# A nanobody against GrlR, mutation by mutation

The starting design was a 121-residue nanobody modelled against GrlR, a negative regulator of type III secretion from an unclassified Candidatus Kentron. It lay across several strands and adjoining loops of the target. The structures and binding effects described here, however plausible, were only computed and never measured.

Target sequence (possibly a single domain): MSNILNGLWTVAFETTMDRYGRGVVVIDNDRVLGGDAGYYYSGTCHITENKLDIDLMIIRYSPNDISVFGNLDHFQLKINGQFDEREFTAIGNIPDIPEISDMGIIIRGTKKEDLA

Starting nanobody: QVQLVESGGGLVQAGGSLRLSCAASGRIPSTDEVGWFRQAPGKEREFVAVVKWSSGKTDYAHSVKGRFTISRDNAKNTVYLQMNSLKPEDTAVYYCAVLEYGTVFEYRAYWGQGTQVTVSS

Folding the sequences together gives this model.
Amino acid sequence: MSNILNGLWTVAFETTMDRYGRGVVVIDNDRVLGGDAGYYYSGTCHITENKLDIDLMIIRYSPNDISVFGNLDHFQLKINGQFDEREFTAIGNIPDIPEISDMGIIIRGTKKEDLA
Amino acid sequence: QVQLVESGGGLVQAGGSLRLSCAASGRIPSTDEVGWFRQAPGKEREFVAVVKWSSGKTDYAHSVKGRFTISRDNAKNTVYLQMNSLKPEDTAVYYCAVLEYGTVFEYRAYWGQGTQVTVSS
């Protein structure tokens, strides 16, 4: 079944600590693949009406002279939000890091291209 | 490259207080954060508290909320950790770090040498 979110998306991230980031994802039915300068993303997408649920594994691929959240080279990001036409707005949570799981990540997506 | 020097560690009885200081050499970019981490023997280094250099916004590990307070003094290029109601489980080497975020998921940390905090029962 074709997902109406199918396409190439730019995404913007913002946390309550004013941390900012940007990335790109492709949504292809139930698959989500993407990345940014340090991490790639691999996971699944489910939609119900105008609600969006994405479950990603965030995996470091950058050279590893840099400390990251604890000792994690990969972690889960759960994204729940809503979409409308070519945009979505969502909240992301990182359940694998309980000390910062209260910190919400605001995620905004904009579709740039449809899939063929 | 910023260098960090921690001070203020020591031995204290349970229920007591300590104030840690972290003096930074060089300019800390406004977008960076400065924080405290700790490592107990046989355990991994864990987050304690962080302050955004520009805004003063703070965040804390759940285990220290209400007992520890992080603050910064931009003019003195220094970050403080006020630790109250100390418990034996707070015993650890405390490390100061400047956190340079590249993405919301990734930071590069520049660590200090650490200062020992020992809380006796």

Numbering runs sequentially along each chain and follows no antibody scheme. In CDR3, Val104 and Phe105 met a largely hydrophobic target surface around Phe13, while Tyr107 and Arg108 lay along the target's Ile66 to Phe69 loop. Glu33 in CDR1 formed a salt bridge with target Arg19, and the CDR2 residues Lys52, Lys57 and Asp59 gathered around target Met17 and Asp18.

Each candidate was compared with its parent sequence, the best design up to that point. All mutations were in the nanobody.

## Glutamate 33 to phenylalanine and aspartate 59 to proline

Together, these mutations reduced predicted target engagement. Glu33 had paired with target Arg19, and Asp59 had rested against target Met17 and Met103. The candidate could not be placed reliably. Phenylalanine cannot form a salt bridge and proline constrains the backbone, so either may have contributed.

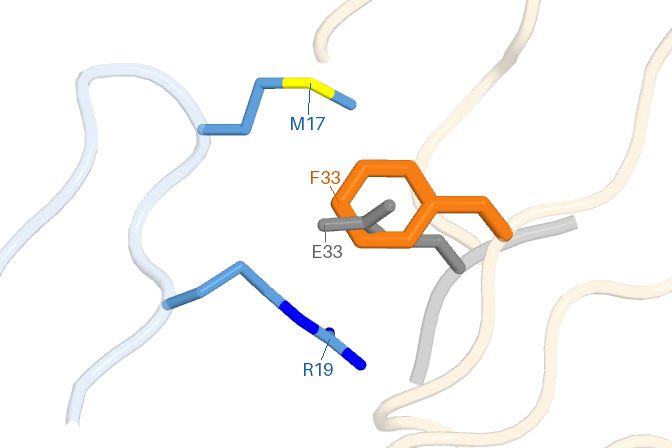
Glutamate 33 to phenylalanine beside target Met17 and Arg19, with the old side chain gray, the new one orange and target residues blue. Each close-up shows one of several predicted models, with close polar atoms joined by dashes; the text follows the consensus of the predictions, so the two can differ.

## Tyrosine 107 to glutamate

Glutamate at this CDR3 position was predicted to weaken binding. The tyrosine ring had covered target Val68 and Phe69, and no dependable pose emerged without it. A charged group was probably a poor partner for those nonpolar side chains.

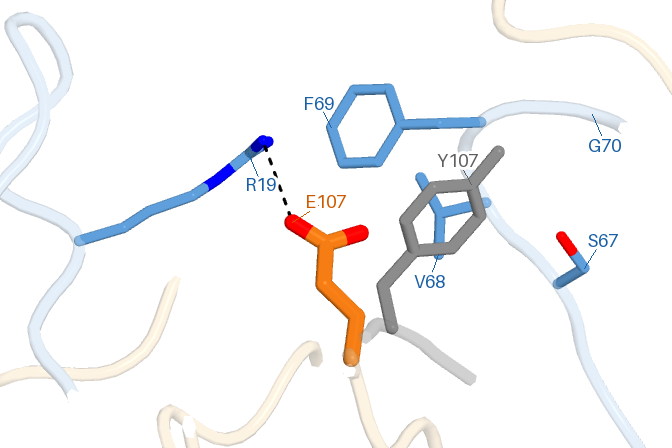
Tyrosine 107 to glutamate near target Ser67, Val68 and Phe69.

## Glutamate 106 to serine

The serine variant gained predicted affinity and became the parent sequence. Like the glutamate, it touched target Tyr39, but it also hydrogen-bonded to target Asp65. The pose shifted: Tyr101 reached target Val68, and Phe105 and Tyr107 formed backbone-to-backbone hydrogen bonds with target Val68 and Ile66, respectively. A small, neutral residue may have let CDR3 settle closer to this acidic loop.

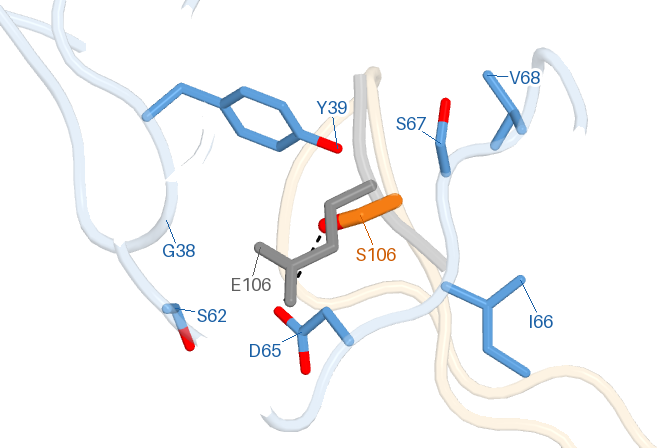
Glutamate 106 to serine among target Tyr39, Asp65, Ile66 and Val68.

## Glycine 102 to isoleucine

This mutation was computed to be favorable and was carried forward. Glycine had made no lasting contact, whereas isoleucine leaned against target Asp65. Elsewhere, Val104 lost touch with target Thr15 and Tyr20, and Phe105 with target Leu77. The contacts alone did not explain the gain, though replacing a flexible glycine may have steadied CDR3.

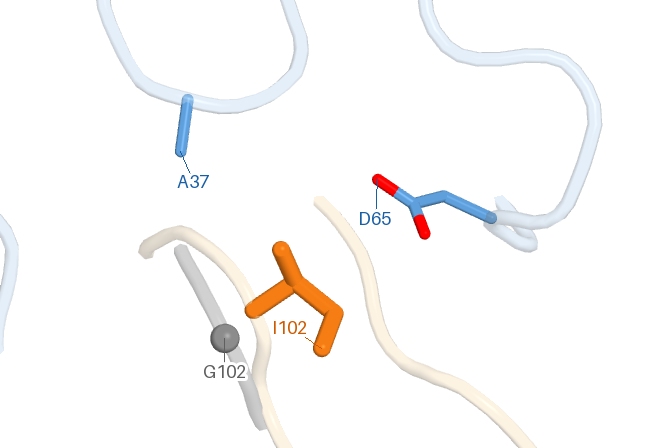
Glycine 102 to isoleucine next to target Ala37 and Asp65.

## Threonine 103 to arginine

In the arginine variant, the modelled interaction was weakened. Threonine had sat against target Asp36 and Ala37. Arginine kept Ala37 and formed a salt bridge with target Asp65, but Ile102 lost that same residue and Lys52 lost its hold on target Asp18. The new charge pair apparently did not repay the disruption.

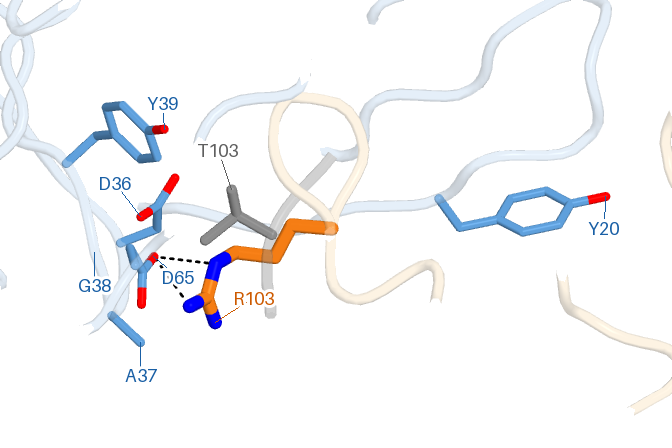
Threonine 103 to arginine near target Asp36, Ala37 and Asp65.

## Arginine 108 to glutamate

This charge reversal left the predicted interaction essentially undisturbed, and the parent was retained. Arg108 had by then been paired with target Asp65, so glutamate replaced a salt bridge with neighboring negative charges. Ser106 regained a hydrogen bond to Asp65 that the parent had lacked. Either that compensated, or the salt bridge had been worth little.

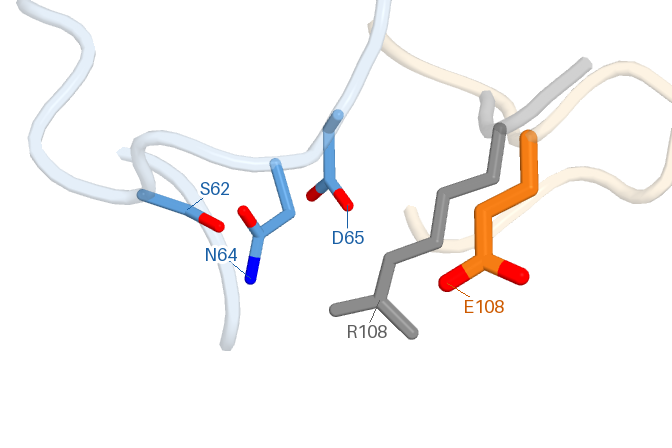
Arginine 108 to glutamate beside target Ser62, Asn64 and Asp65.

## Phenylalanine 105 to glutamine

Predicted engagement fell sharply with glutamine. Phe105 had nestled among target Phe13, Tyr39, Ile58, Phe69 and Phe75, with its backbone bonded to that of Val68. The candidate had no trustworthy pose. A flexible, polar amide presumably could not replace a flat ring in this aromatic pocket.

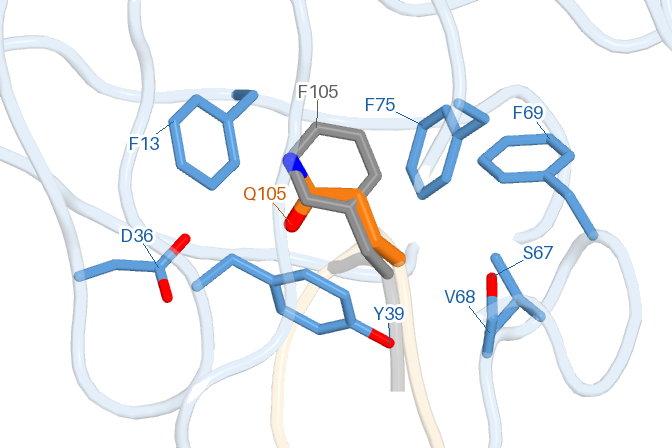
Phenylalanine 105 to glutamine among target Phe13, Tyr39, Phe69 and Phe75.

## Valine 104 to leucine

Leucine was expected to weaken binding. It kept valine's contacts with target Phe13 and Arg19 and added Thr15, while Tyr101 gained target Tyr20 and the Phe105 backbone bonded to target Ser67. However, Lys52 lost its hydrogen bonds to the target backbone at Met17 and Asp18, and Tyr101 lost its bond to Arg19. Leucine's shape, branching farther from the backbone, may have displaced these neighbors.

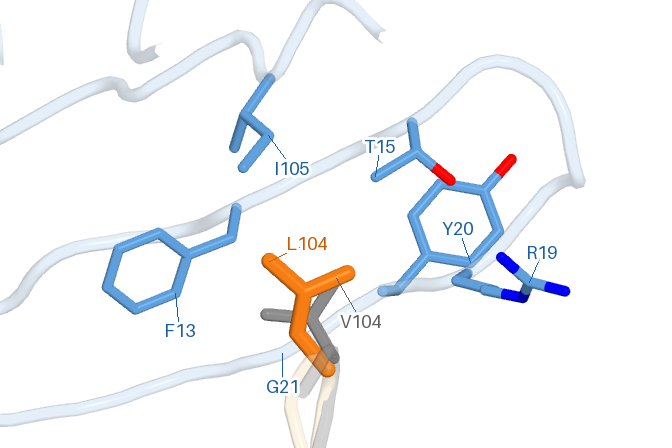
Valine 104 to leucine near target Phe13, Thr15 and Arg19.

## Arginine 108 to threonine

The threonine variant kept about the same predicted affinity and was not adopted. It gave up the salt bridge and only grazed target Asn64 and Asp65. Ser106 again bonded to Asp65, while Phe105 lost target Phe69. With positive, negative and neutral residues faring alike, charge at position 108 seemed to matter little.

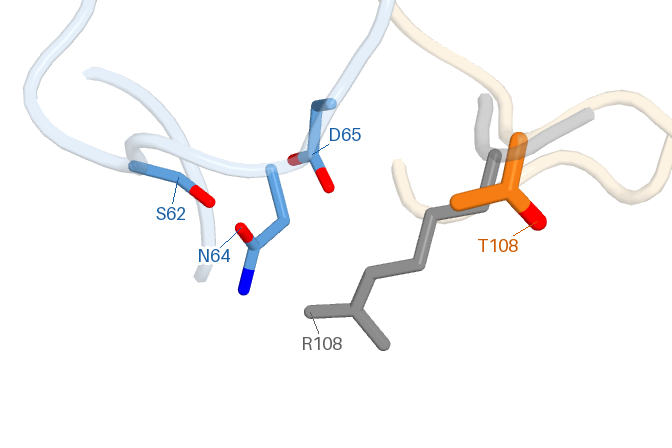
Arginine 108 to threonine beside target Asn64 and Asp65.

## Glutamate 33 to aspartate and lysine 57 to arginine

This pair was computed to be strongly unfavorable. Glu33 had bridged to target Arg19, while Lys57 had lain against target Met17 and paired with Asp18. Both charges were conserved, yet the model found no convincing placement. Side-chain geometry probably mattered, although this candidate could not show at which position.

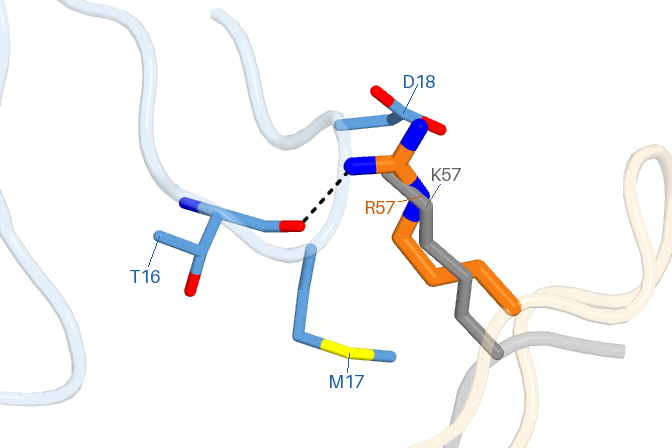
Lysine 57 to arginine beside target Thr16, Met17 and Asp18.

## Phenylalanine 105 to leucine

In the leucine variant, the predicted interaction was greatly weakened. Of the ring's partners, leucine kept only target Phe75, and it picked up target Ile94. The backbone bond to target Val68 disappeared, as did the contacts of Ile102 and Arg108 with target Asp65. Taken with the glutamine result, this suggested that the pocket needed the ring's size and shape as well as its hydrophobicity.

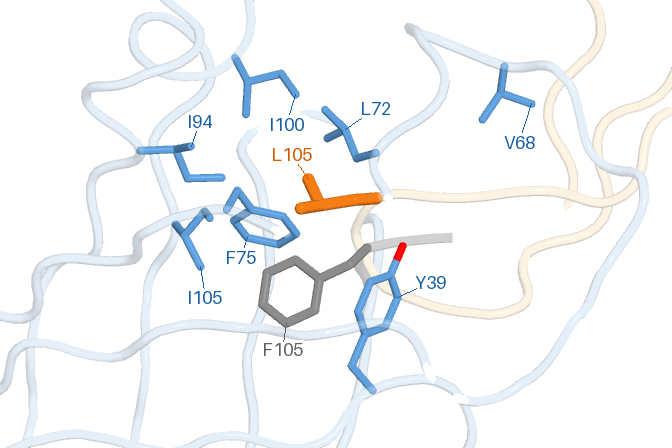
Phenylalanine 105 to leucine near target Tyr39, Phe75 and Ile94.

## Lysine 52 to asparagine

Asparagine undermined the modelled interaction. Lysine had lain along target Met17 and Asp18 and hydrogen-bonded to the backbone of each. Asparagine retained only the bond to Met17, probably because it was too short to span this loop.

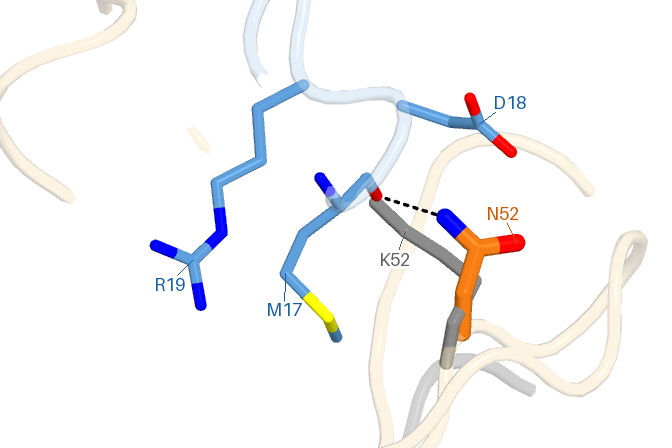
Lysine 52 to asparagine beside target Met17, Asp18 and Arg19.

## Lysine 52 to arginine and phenylalanine 105 to leucine

Predicted engagement was far below the parent's. The mutations altered both the grip on target Met17 and Asp18 and the ring in the aromatic pocket, and the pose became uncertain. Leucine alone had already been very costly, so the candidate revealed little about arginine beyond its failure to compensate.

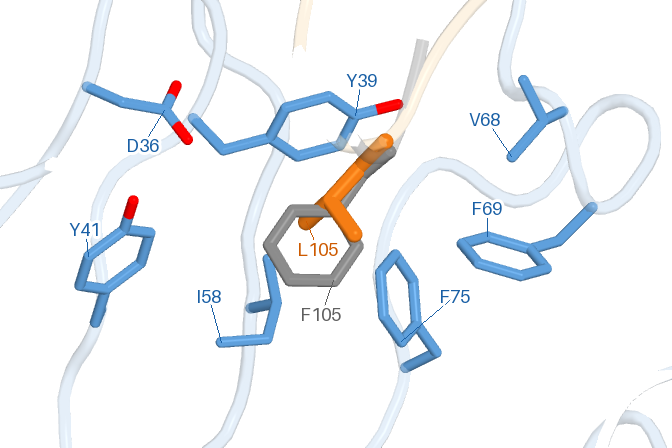
Phenylalanine 105 to leucine among target Tyr39, Tyr41, Ile58 and Phe75.

## Glutamate 33 to aspartate and serine 106 to aspartate

The combination was expected to weaken binding severely. It shortened the partner of target Arg19 and put an acid where serine had touched target Tyr39. No reliable complex was obtained. Asp106 might have been repelled by target Asp65, but its effect could not be separated from that of Asp33.

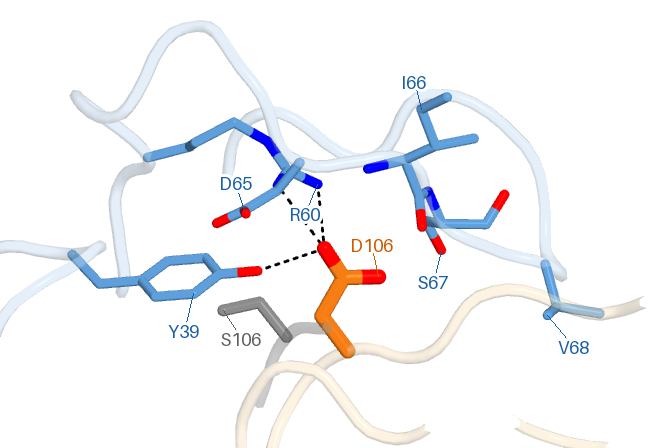
Serine 106 to aspartate near target Tyr39, Arg60 and Asp65.

## Threonine 58 to tryptophan

The tryptophan variant roughly held its predicted affinity, so the parent stayed. Both side chains at this CDR2 position merely brushed target Met17, and neighboring Asp59 lost its own contact with that residue. The large ring apparently found nothing to fill at the edge of the interface.

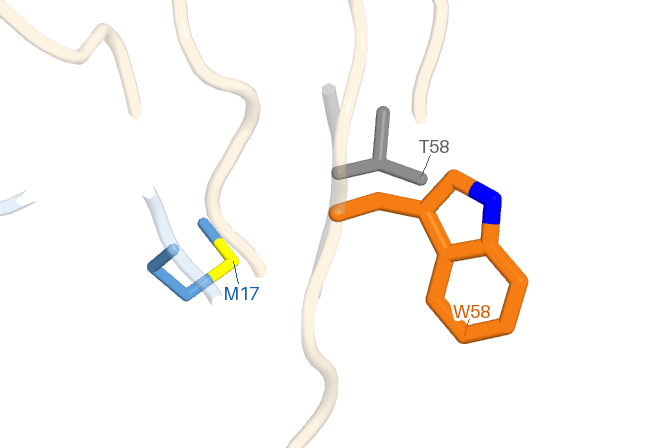
Threonine 58 to tryptophan beside target Met17.

## Glutamate 33 to aspartate

On its own, this mutation was computed to be strongly unfavorable. The salt bridge to target Arg19 survived, and Phe105 and Tyr107 gained target Tyr41 and Ser67, respectively. But Val104 lost Arg19, Phe105 lost target Phe69, and Lys52 lost its bond to the backbone of target Asp18. Holding the bridge with a shorter side chain may have strained the fit. Asp33 could thus have accounted for both earlier pairs containing it, leaving Arg57 and Asp106 unjudged.

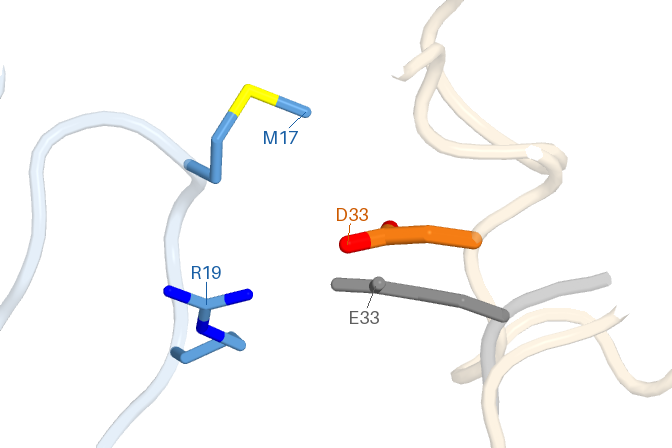
Glutamate 33 to aspartate beside target Met17 and Arg19.

## Valine 104 to isoleucine

In the isoleucine variant, the predicted interaction was preserved, and the parent was kept. Isoleucine added target Thr15 and Tyr20 to valine's Phe13 and Arg19, while Lys52 lost its bond to target Asp18. Isoleucine is as large as leucine but branches at the beta carbon like valine, so shape seemed to count for more than size.

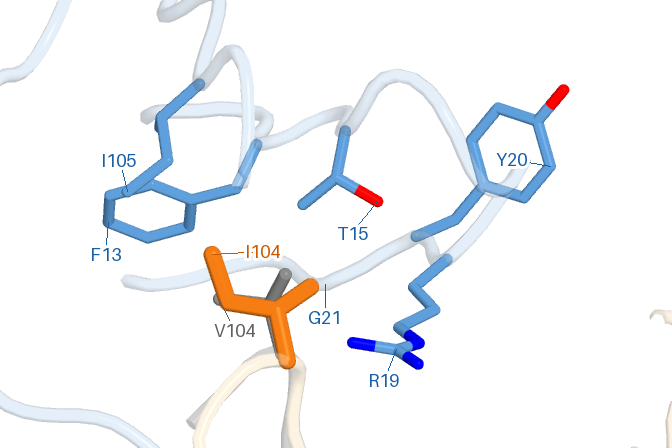
Valine 104 to isoleucine among target Phe13, Thr15, Arg19 and Tyr20.

## Aspartate 32 to asparagine and tyrosine 101 to aspartate

These mutations together reinforced the predicted interaction and were carried forward. Position 32 in CDR1 made no persistent contact before or after. Tyr101 had touched target Val68 and hydrogen-bonded to Arg19, whereas aspartate held neither.

Instead, Ile102 moved from target Asp65 to Arg19, Val104 formed a backbone-to-backbone bond with target Tyr20, and Asp59 touched target Met103. Lys52 lost its bond to target Asp18, and Phe105 lost target Phe69. CDR3 may have found a better seat, but neither mutation could be credited separately.

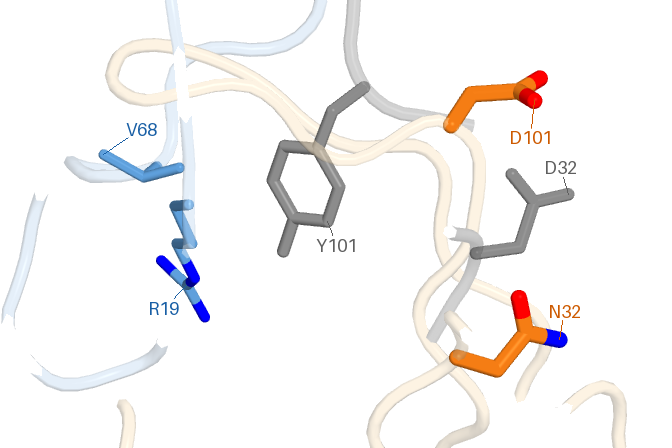
Tyrosine 101 to aspartate and aspartate 32 to asparagine, with target Arg19 and Val68.

## The resulting design

That candidate was the best overall, with far better predicted binding than the starting design, although confidence in its interface was only moderate. It carried aspartate 32 to asparagine, tyrosine 101 to aspartate, glycine 102 to isoleucine and glutamate 106 to serine.

Final nanobody: QVQLVESGGGLVQAGGSLRLSCAASGRIPSTNEVGWFRQAPGKEREFVAVVKWSSGKTDYAHSVKGRFTISRDNAKNTVYLQMNSLKPEDTAVYYCAVLEDITVFSYRAYWGQGTQVTVSS

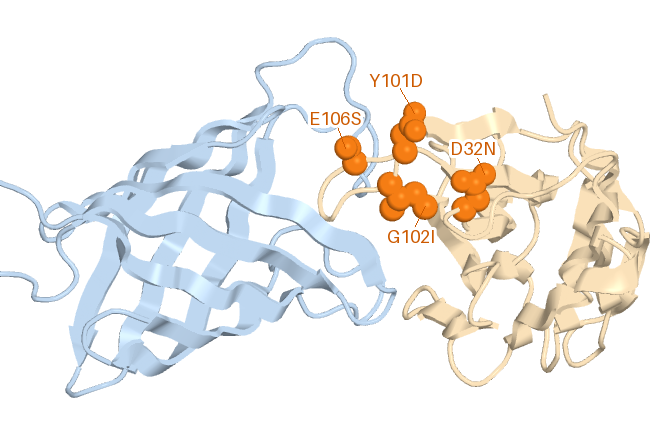
The whole final complex, with the target pale blue, the nanobody pale orange and side chains that differ from the start as orange spheres.

## What the target wanted from a binder

The predictions favored a CDR3 anchored by phenylalanine at 105, which ended among target Phe13, Tyr39, Tyr41, Ile58, Phe75 and Leu77. Around it, they favored a beta-branched hydrophobic residue at 104, a small neutral serine at 106, tyrosine at 107 against target Val68, and isoleucine over glycine at 102. Backbone hydrogen bonds to target Tyr20, Ile66 and Val68 accompanied this arrangement. Asp101 and Asn32 were supported only as a pair.

Outside CDR3, the models favored long charged side chains: glutamate at 33 for target Arg19 and lysine at 52 for the backbone of target Met17. Lys57 remained paired with target Asp18 but was never mutated alone. In the framework, Lys65 paired with target Asp102, while Glu46 sat near the like charge of target Glu99; neither was explored. Positions 58 and 108 tolerated the replacements tried.

The predictions argued against removing the ring at 105, shortening the side chain at 33 or 52, and placing glutamate at 107, leucine at 104 or arginine at 103. Keeping a charge or adding a contact was not enough when the surrounding fit suffered.